Reading the interface of a methyltransferase minibinder

The surface that the binder covers is mostly helical: a long stretch near the target's N-terminus, a second helix mixing greasy and charged side chains, and a neighbouring recess lined with aromatic and polar groups. The target is a class I SAM-dependent methyltransferase from Sulfuricurvum sp., possibly one domain of it, and the binder is a helical minibinder of 94 residues.

Target sequence: MNNEEQTIKENIKSTFDNVAKSYDRNQQFILSAKKMVDLIHSENDNLNILDLSTGTGHIAIELAKKFPKANIYGVDISEEMLNIARLKTKEHGINNITYLVQDVENLNFEDTKFDFITCGYGLFFYPNMEKVVSDISERLSDEGKFIFSTFTDQAFQPYSKIFLELLEQNYNIAPPKRIEKRQLTTQDEIETLCAHIEYDSLEIHDIEIVFPMEINEWWQLLNSTGYKGLLNQLESNYSQFEKEYIEHLQSISQDNCIDFNANSLISIVSKVDSSR

Starting binder: SEEIKKETMALIDRVDELVDELIEKSGGDEGLTDMDLLEIVMLVDKVVMVGKDEKYLDEVLDRMFKKLSLKSMNRFAEVPQRVYGIFAGEALNH

The two are predicted to dock like this:
Amino acid sequence: MNNEEQTIKENIKSTFDNVAKSYDRNQQFILSAKKMVDLIHSENDNLNILDLSTGTGHIAIELAKKFPKANIYGVDISEEMLNIARLKTKEHGINNITYLVQDVENLNFEDTKFDFITCGYGLFFYPNMEKVVSDISERLSDEGKFIFSTFTDQAFQPYSKIFLELLEQNYNIAPPKRIEKRQLTTQDEIETLCAHIEYDSLEIHDIEIVFPMEINEWWQLLNSTGYKGLLNQLESNYSQFEKEYIEHLQSISQDNCIDFNANSLISIVSKVDSSR
Amino acid sequence: SEEIKKETMALIDRVDELVDELIEKSGGDEGLTDMDLLEIVMLVDKVVMVGKDEKYLDEVLDRMFKKLSLKSMNRFAEVPQRVYGIFAGEALNH
């Protein structure tokens, strides 16, 4: 192997090394998808199913496993995520999912009605979520259901609270307040949103998603999310903040691990009387 | 363990076969698409995850250098960062 080949090889190895520790391959979303699909029941063979903001396809794949004769669509704005979803779907030998690049706020399915519409942790990101919920209601078949997941206000705690308090108190950095009000972390918020549509029943299931996580893995997750914008505001103070935060987590942890939780609510909106 | 070694070598052989199939389909290495490279990265990721030893990544990369041009290997080099960034981005939706 010549020097140029060795340089390229070392770059590839460095990339795999840098990110090999990052994830677990999103185990919290895999577990959440399985728990959501376990709540979805039908004896019909020819279901139409739509998964909104499908990402890399966690929910769509579980739906396809449970309903192999269903016609499943997964939509997302990110073609890069959908390309991964397509490869994962092929790897599982699944052939009943169609992945489409679409904006959930401007869906294009003409007159198609869906027996199930799912949304994993996506609803609270849509700027006009009331319009999205209304559009979903119009696209449900008779007796159709909209199923969605959100985090509880206890998810990621106390680690996210410590993170935000340290940023504000010691570095005068705070998140935008309006984002916090629309997180759908409580039954009351979910009920208020769903009041914009007519429904026969609303079920809200509290789902525990917990496992030990290394502090460094949690730190890498923070750097990969919306919190990265806050971290970028630290500029030259980034290394000092990292040290302070990690030392704080070490002081309240065992074996350099936190008790990670992604505790969630799974909501089911039905258009048919629960006596069905 | 010997079971891990056997499984990992089978995955490396699968990468080898996948590269041959994609080159043949594309009419040569210059015809490889970004989707083709992504598929290779995802299979190499399995080699890394199952093998847990740098020697397996070395082996599969050495085989790829025998079949792919430096241009294609440079394109391949850029893909893993994007894939792992996508996986990490799914982790939190706040």
């Amino acid at each position: 192997m010549n020097n140029e080949e060795q340089t390229i090889k070392e770059n590839i190895k460095s990339t795999f090394d840098n990110v090999a520790k990052s994830y677990d391959r999103n185990q919290q979303f895999i577990l959440s998808a399985k728990k959501m699909v376990d709540l979805i029941h039908s004896e019909n063979d020819n279901l139409n199913i739509l998964d909104l903001s499908t990402g890399t396809g966690h929910i769509a794949i579980e739906l396809a496993k449970k309903f192999p004769k269903a016609n499943i669509y997964g939509v997302d704005i990110s073609e890069e995520m959908l390309n991964i979803a397509r490869l994962k779907t092929k790897e599982h030998g699944i052939n009943n999912i169609t992945y489409l690049v679409q904006d959930v706020e401007n869906l294009n399915f003409e007159d198609t009605k869906f027996d199930f519409i799912t949304c994993g942790y996506g609803l609270f990101f849509y700027p006009n979520m009331e319009k999205v919920v209304s559009d979903i209601s119009e696209r449900l078949s008779d007796e159709g259901k909209f199923i969605f997941s959100t985090f509880t206000d206890q998810a990621f705690q106390p680690y996210s609270k410590i993170f935000l308090e340290l940023l504000e108190q010691n570095y005068n950095i705070a998140p935008p307040k309006r984002i916090e009000k629309r997180q759908l972390t409580t039954q009351d918020e979910i009920e208020t949103l769903c009041a914009h549509i007519e429904y026969d029943s609303l079920e809200i299931h509290d789902i525990e998603i917990v496992f030990p996580m290394e502090i460094n893995e949690w730190w890498q997750l923070l750097n990969s999310t919306g919190y990265k914008g806050l971290l970028n505001q630290l500029e030259s103070n980034y290394s000092q903040f990292e040290k302070e935060y990690i030392e704080h987590l070490q002081s309240i942890s065992q074996d350099n691990c936190i008790d990670f939780n992604a505790n969630s609510l799974i909501s089911i909106v039905s258009k048919v009387d629960s006596s069905r | 363990s010997e079971e891990i070694k056997k499984e990992t070598m089978a995955l490396i052989d699968r990468v080898d076969e996948l590269v041959d199939e994609l080159i043949e389909k594309s009419g040569g290495d210059e015809g490889l698409t970004d989707m083709d490279l992504l598929e290779i990265v995802m299979l190499v990721d399995k080699v890394v995850m199952v093998g847990k030893d740098e020697k397996y990544l070395d082996e599969v990369l050495d085989r790829m250098f025998k079949k792919l041009s430096l241009k294609s290997m440079n394109r391949f080099a850029e893909v893993p960062q994007r894939v792992y960034g996508i996986f990490a981005g799914e982790a939190l939706n706040h």

All structures and binding outcomes here come from computation, and none was measured in a laboratory. Each step alters the binder and is compared with the parent sequence, meaning the best design so far.

Q: The binder's N93, in the tail after helix 4, rests against the target's F125. What does N93Y do?

A: Predicted binding stays about the same, and the change is dropped. The tyrosine only grazes F125, so its ring seems to find little to hold.

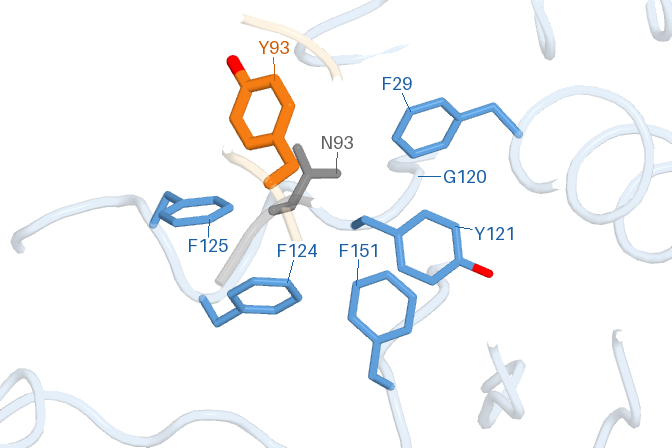
N93Y near the target's Y121, F125 and F151, with the old side chain gray, the new one orange and target residues blue. The close-ups each come from a single predicted structure, whose polar contacts are dashed; the text counts only contacts that most of the models share.

Q: In binder helix 4, P80 lies against the target's T15 and F16. How does P80A fare?

A: It is predicted to strengthen binding and becomes the parent sequence. Alanine keeps only the F16 contact, so the gain probably comes from the backbone: proline lacks the amide hydrogen that a helix needs for regular hydrogen bonding, and alanine restores it.

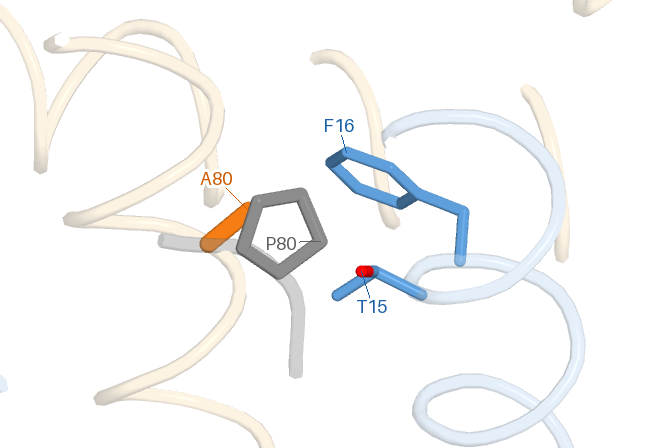
P80A beside the target's T15 and F16.

Q: Further along helix 4, E90 hydrogen-bonds to the target's N26, T56 and H58. What follows from E90Q?

A: The prediction hardly moves, and the parent sequence stands. Glutamine loses those bonds and merely brushes the site. Burying a charge is costly, which may offset what the glutamate's bonds earn.

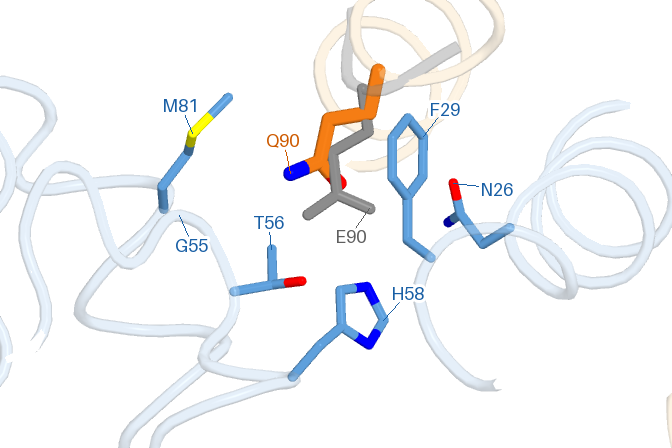
E90Q among the target's N26, T56 and H58.

Q: The binder's K46, in helix 2, forms a salt bridge with the target's E91. In helix 4, F76 touches the target's I12 and F16, and A80 touches F16. What about K46R, F76Y and A80E together?

A: This is a poorer predicted binder and is set aside. Arginine keeps the bridge, tyrosine loses F16, and glutamate lies against I12, T15 and F16. Polar groups may sit badly on this greasy patch, though no single change can be blamed.

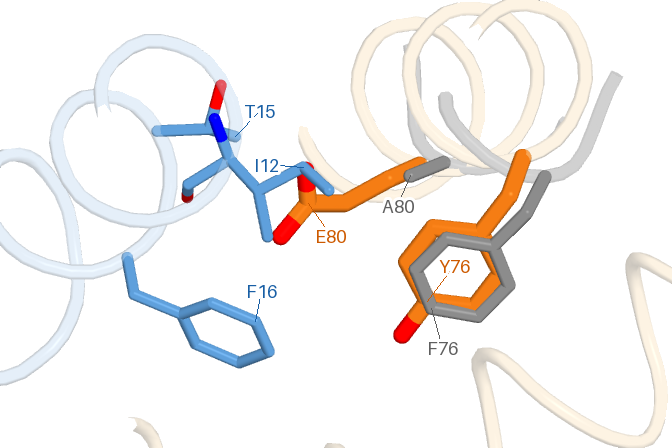
A80E and F76Y facing the target's I12, T15 and F16.

Q: In helix 2, the binder's M35 meets the target's N83 and L87. In helix 4, L70 covers the target's E4, E5 and I8, while M73 skims I8 and I12. What do M35L, L70A and M73F bring?

A: The set is predicted to weaken binding, so it is dropped. Phenylalanine settles against I8 and I12, but leucine loses L87, alanine scarcely reaches I8, and binder helix 3 loses packing against the target's K9. Those losses plausibly outweigh the added ring.

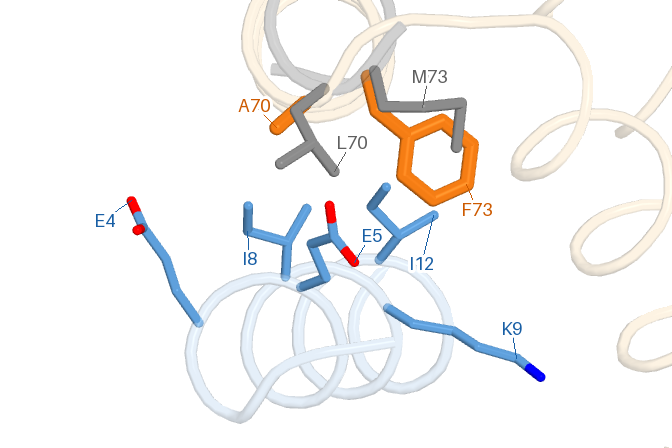
L70A and M73F near the target's E4, E5, I8 and I12.

Q: The binder's N93 now only grazes the target's Y121 and F125. What happens with N93Q?

A: Predicted binding is essentially unchanged, and asparagine stays. The longer amide just brushes the target's F125 and F151, suggesting that extra reach gains little here.

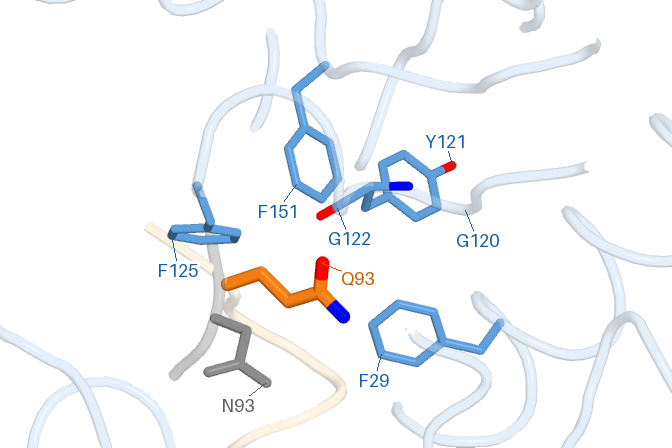
N93Q near the target's Y121, F125 and F151.

Q: The binder's E39, in helix 2, touches the target's L87 and pairs with its K90. L57, in helix 3, lies against the target's K13 and F16, and N74, in helix 4, against I8. How do E39A, L57Y and N74D fare?

A: They are predicted to diminish binding sharply and are discarded. Alanine gives up the salt bridge, tyrosine trades F16 for a hydrogen bond to the target's D17, and aspartate nearly loses I8. Thinner hydrophobic contact in several places may explain the fall, as may a new negative charge near the target's acidic N-terminus.

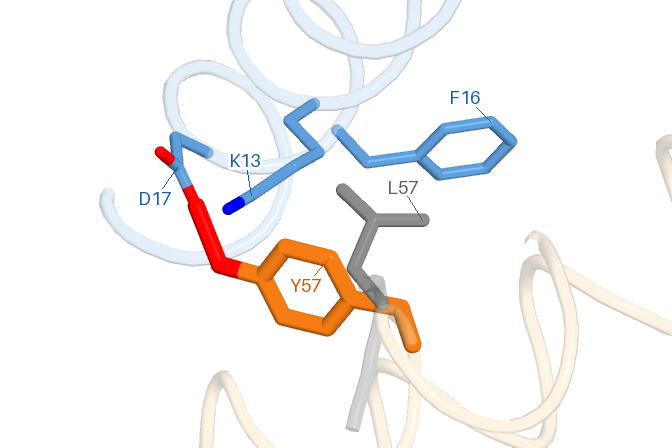
L57Y beside the target's K13, F16 and D17.

Q: In binder helix 4, Y84 leans on the target's N18 and V19. What is the effect of Y84H?

A: The result is a better predicted binder and the new parent sequence. Histidine hydrogen-bonds to the backbone of the target's T15 and touches F16 and V19. A smaller ring with polar nitrogens probably fits this partly polar spot more easily.

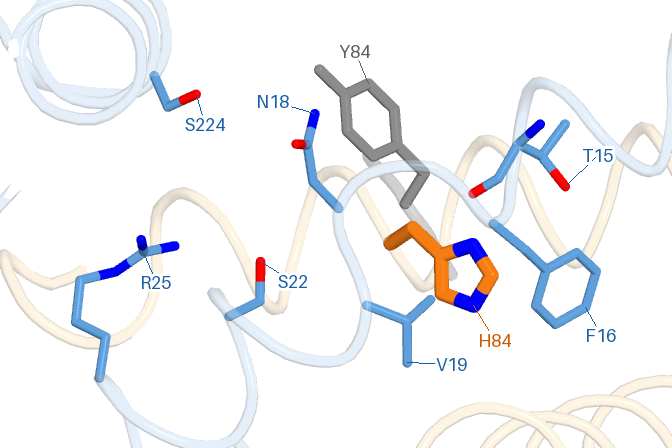
Y84H near the target's T15, F16, N18 and V19.

Q: The binder's D45, in helix 2, sits against the target's V19. In helix 4, L70 covers the target's E4, E5 and I8, and G85 has no lasting contact. What comes of D45L, L70N and G85E?

A: Together they are predicted to boost binding, and all are carried forward. Leucine meets the target's V19 and Y23, replacing a charge beside hydrophobic groups. Asparagine hydrogen-bonds to E4 and keeps I8. Glutamate stays clear of the target but may steady the helix better than glycine. Each is plausible, and the credit cannot be divided.

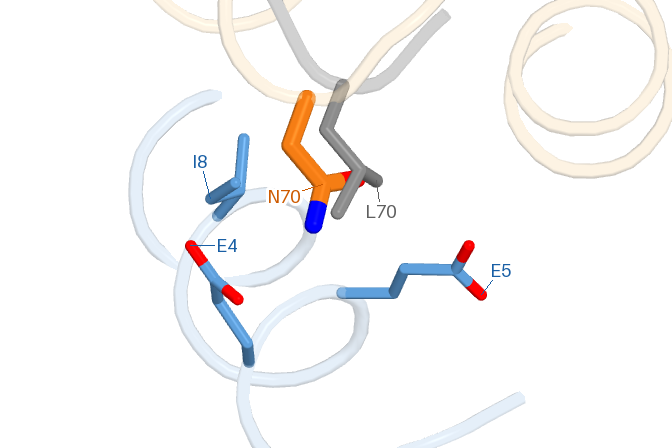
L70N beside the target's E4, E5 and I8.

Q: Along binder helix 4, A77 skims the target's N11, I12 and T15, A80 touches F16, and A91 touches F29. What do A77S, A80L and A91F achieve?

A: Predicted binding holds level, and the parent sequence stays. Serine hydrogen-bonds to N11, leucine spans I12, T15 and F16, and phenylalanine reaches the target's N26, F29 and H58. However, the binder's H84 loses its hydrogen bonds to the target's N18 and S22, so gains and losses may cancel.

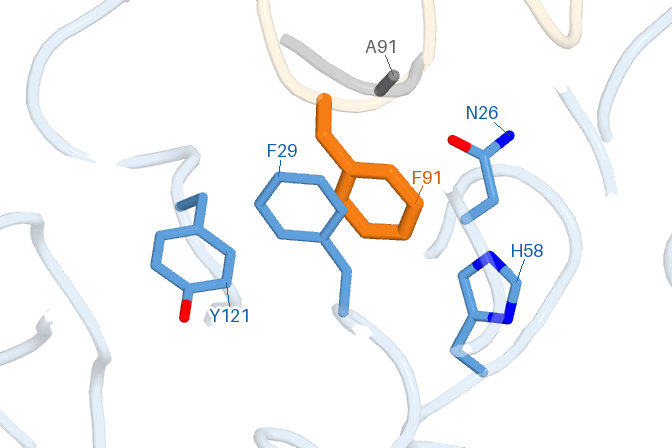
A91F near the target's N26, F29 and H58, with the old binder laid onto the new pose.

Q: With the binder's A91 still against the target's F29, what does A91N do alone?

A: It makes no clear difference to predicted binding and is not kept. Asparagine hydrogen-bonds to the target's S22 and N26, while the binder's F87 loses its backbone bond to N26. This looks like an exchange of bonds with no net gain.

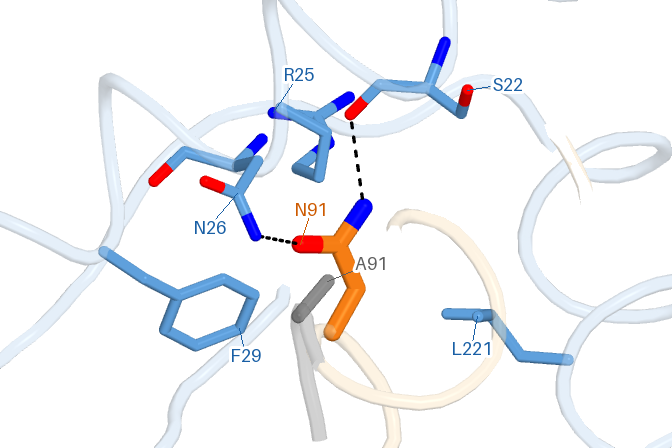
A91N among the target's S22, R25, N26 and F29.

Q: In binder helix 3, F65 covers the target's M1, E5, I8 and K9. How does F65Y compare?

A: The two are about equal as predicted binders, so phenylalanine remains. Tyrosine loses K9 but keeps the other contacts and hydrogen-bonds to the E5 backbone. Either ring apparently covers this patch adequately.

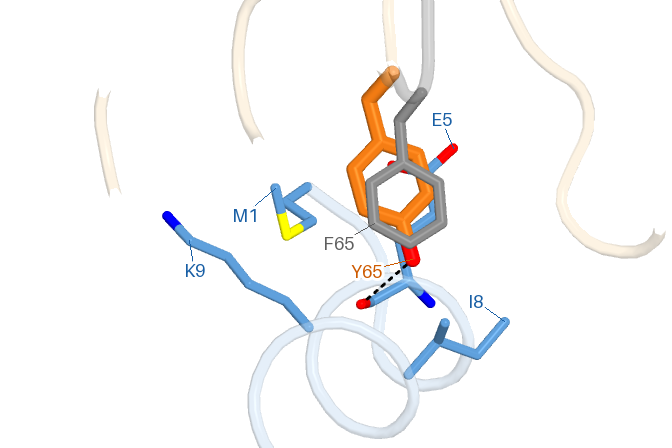
F65Y against the target's M1, E5, I8 and K9.

Q: Besides F65 on that patch, the binder has I86 in helix 4 against the target's E80, M81 and I84, and E90 hydrogen-bonded to N26 and T56. What about F65Q, I86A and E90S?

A: The combination is predicted to weaken binding and is dropped. Glutamine bonds to the E5 backbone but leaves I8 and K9, alanine retains only M81, and serine keeps N26 but loses T56. Reduced hydrophobic cover is a likely cause, although the changes are not tested separately.

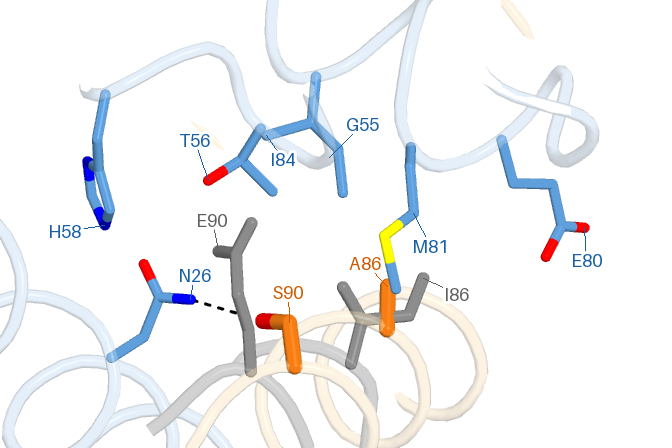
E90S and I86A near the target's N26, T56, E80, M81 and I84.

Q: The binder's K46 pairs with the target's E91, its D62 in helix 3 pairs with the target's K9, and its A91 touches F29. What results from K46R, D62W and A91G?

A: Predicted binding is little affected, and none is kept. Arginine preserves its bridge, tryptophan makes no lasting contact, and glycine only skims the target's Y121 and F151. The D62 bridge seems dispensable, perhaps because the binder's D58 also pairs with K9.

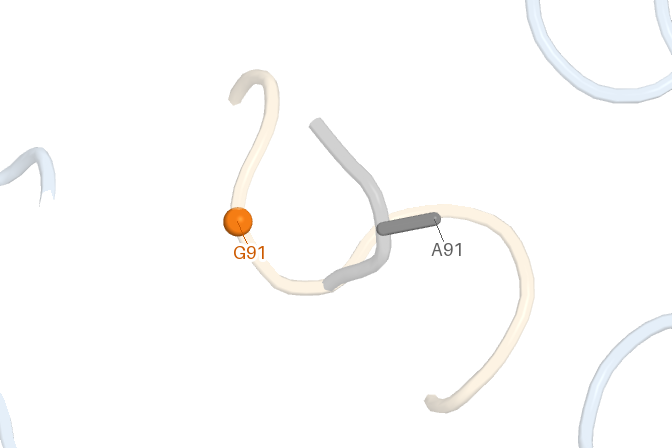
A91G, with the old binder laid onto the new pose and no target residue close enough to be drawn.

Q: In binder helix 4, A88 lightly brushes the target's S22, L221 and S224. What does A88L offer?

A: The prediction is much the same, and alanine stays. Leucine fits against the target's Q220, L221 and S224, and the contacts do not explain why this brings no gain.

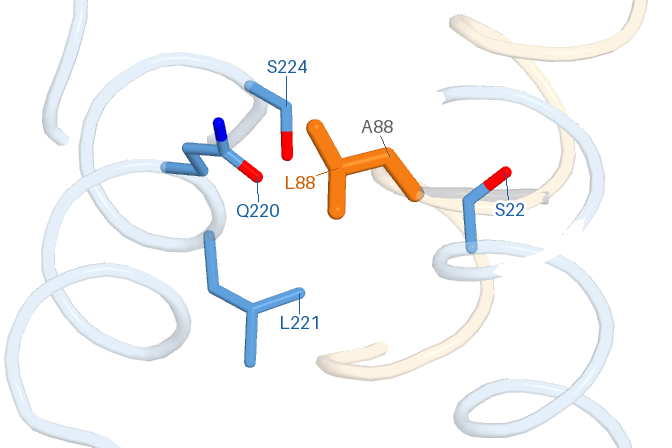
A88L beside the target's Q220, L221 and S224.

Q: The binder's R14, in helix 1, forms a salt bridge with the target's E91. What happens with R14E?

A: Predicted binding barely shifts, and the parent sequence is retained. The bridge disappears, as does the one between the binder's E39 and the target's K90. Such pairs probably contribute little where water competes for the charges.

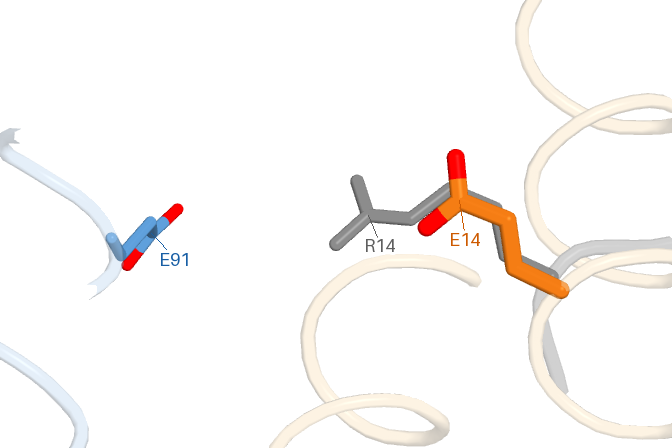
R14E and the target's E91.

Q: In helix 3, the binder's E54 and D62 pair with the target's K13 and K9, respectively. In helix 4, F87 nestles among the target's S22, Y23, N26 and I84, with a backbone hydrogen bond to N26. How do E54R, D62E and F87P fare?

A: This is a far poorer predicted binder and is discarded. The binder shifts on the target. Arginine pairs with the target's D17 but sits near the like-charged K13, glutamate loses K9, and proline only grazes S224. Replacing a well-seated ring with a helix breaker is a likely cause, though the other changes may contribute.

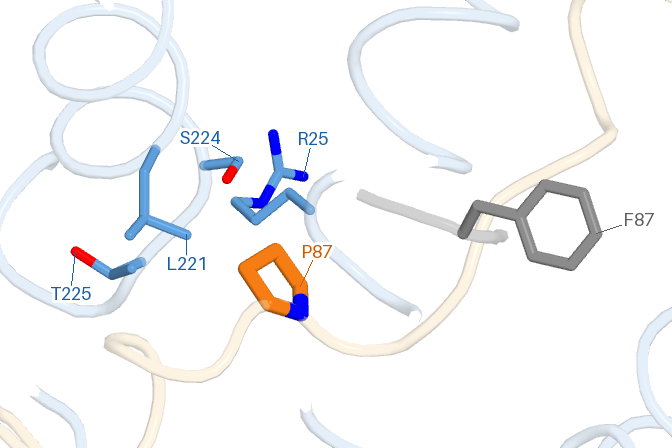
F87P near the target's R25, L221, S224 and T225, with the old binder laid onto the new pose.

The best design overall comes from step 9 and carries D45L, L70N, P80A, Y84H and G85E. It is a far better predicted binder than the start, and its interface is modelled with confidence.

Final binder: SEEIKKETMALIDRVDELVDELIEKSGGDEGLTDMDLLEIVMLVLKVVMVGKDEKYLDEVLDRMFKKLSNKSMNRFAEVAQRVHEIFAGEALNH

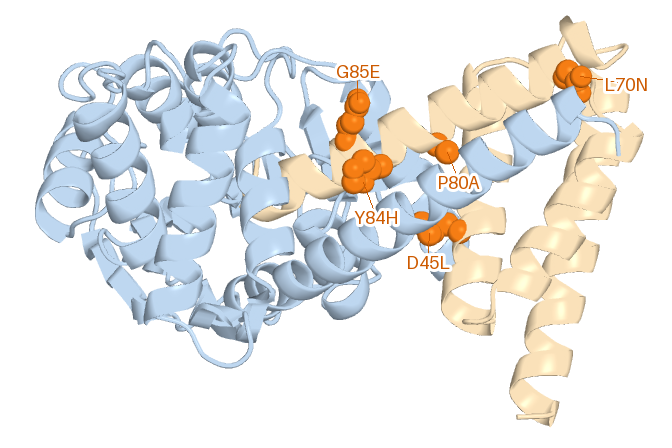
The whole final complex, with the target pale blue, the binder pale orange and side chains that differ from the start as orange spheres.

The predictions favor hydrophobic cover along the target's I8, I12, F16, V19 and Y23, supplied by the binder's L45, L57, L61, F65 and F76, with tyrosine equally acceptable at 65. The target's M81, I84 and L87 take similar cover from the binder's M35, L38, M42 and I86, while the binder's F87 sits by Y23 and N26 and its L92 by F156 and L221. These preferences rest on modelled contacts and grouped changes.

The clearest single lessons are alanine over proline at binder position 80 and histidine over tyrosine at 84. Asparagine at 70 and glutamate at 85 belong to a favored set, and either glutamate or glutamine serves at 90. Extra bulk or hydrogen bonds at 88, 91 and 93 bring no predicted gain, and the salt bridges from 14 and 62 appear optional. The predictions argue against proline within helix 4, charges on the target's greasy patches, and trimming several hydrophobic contacts at once.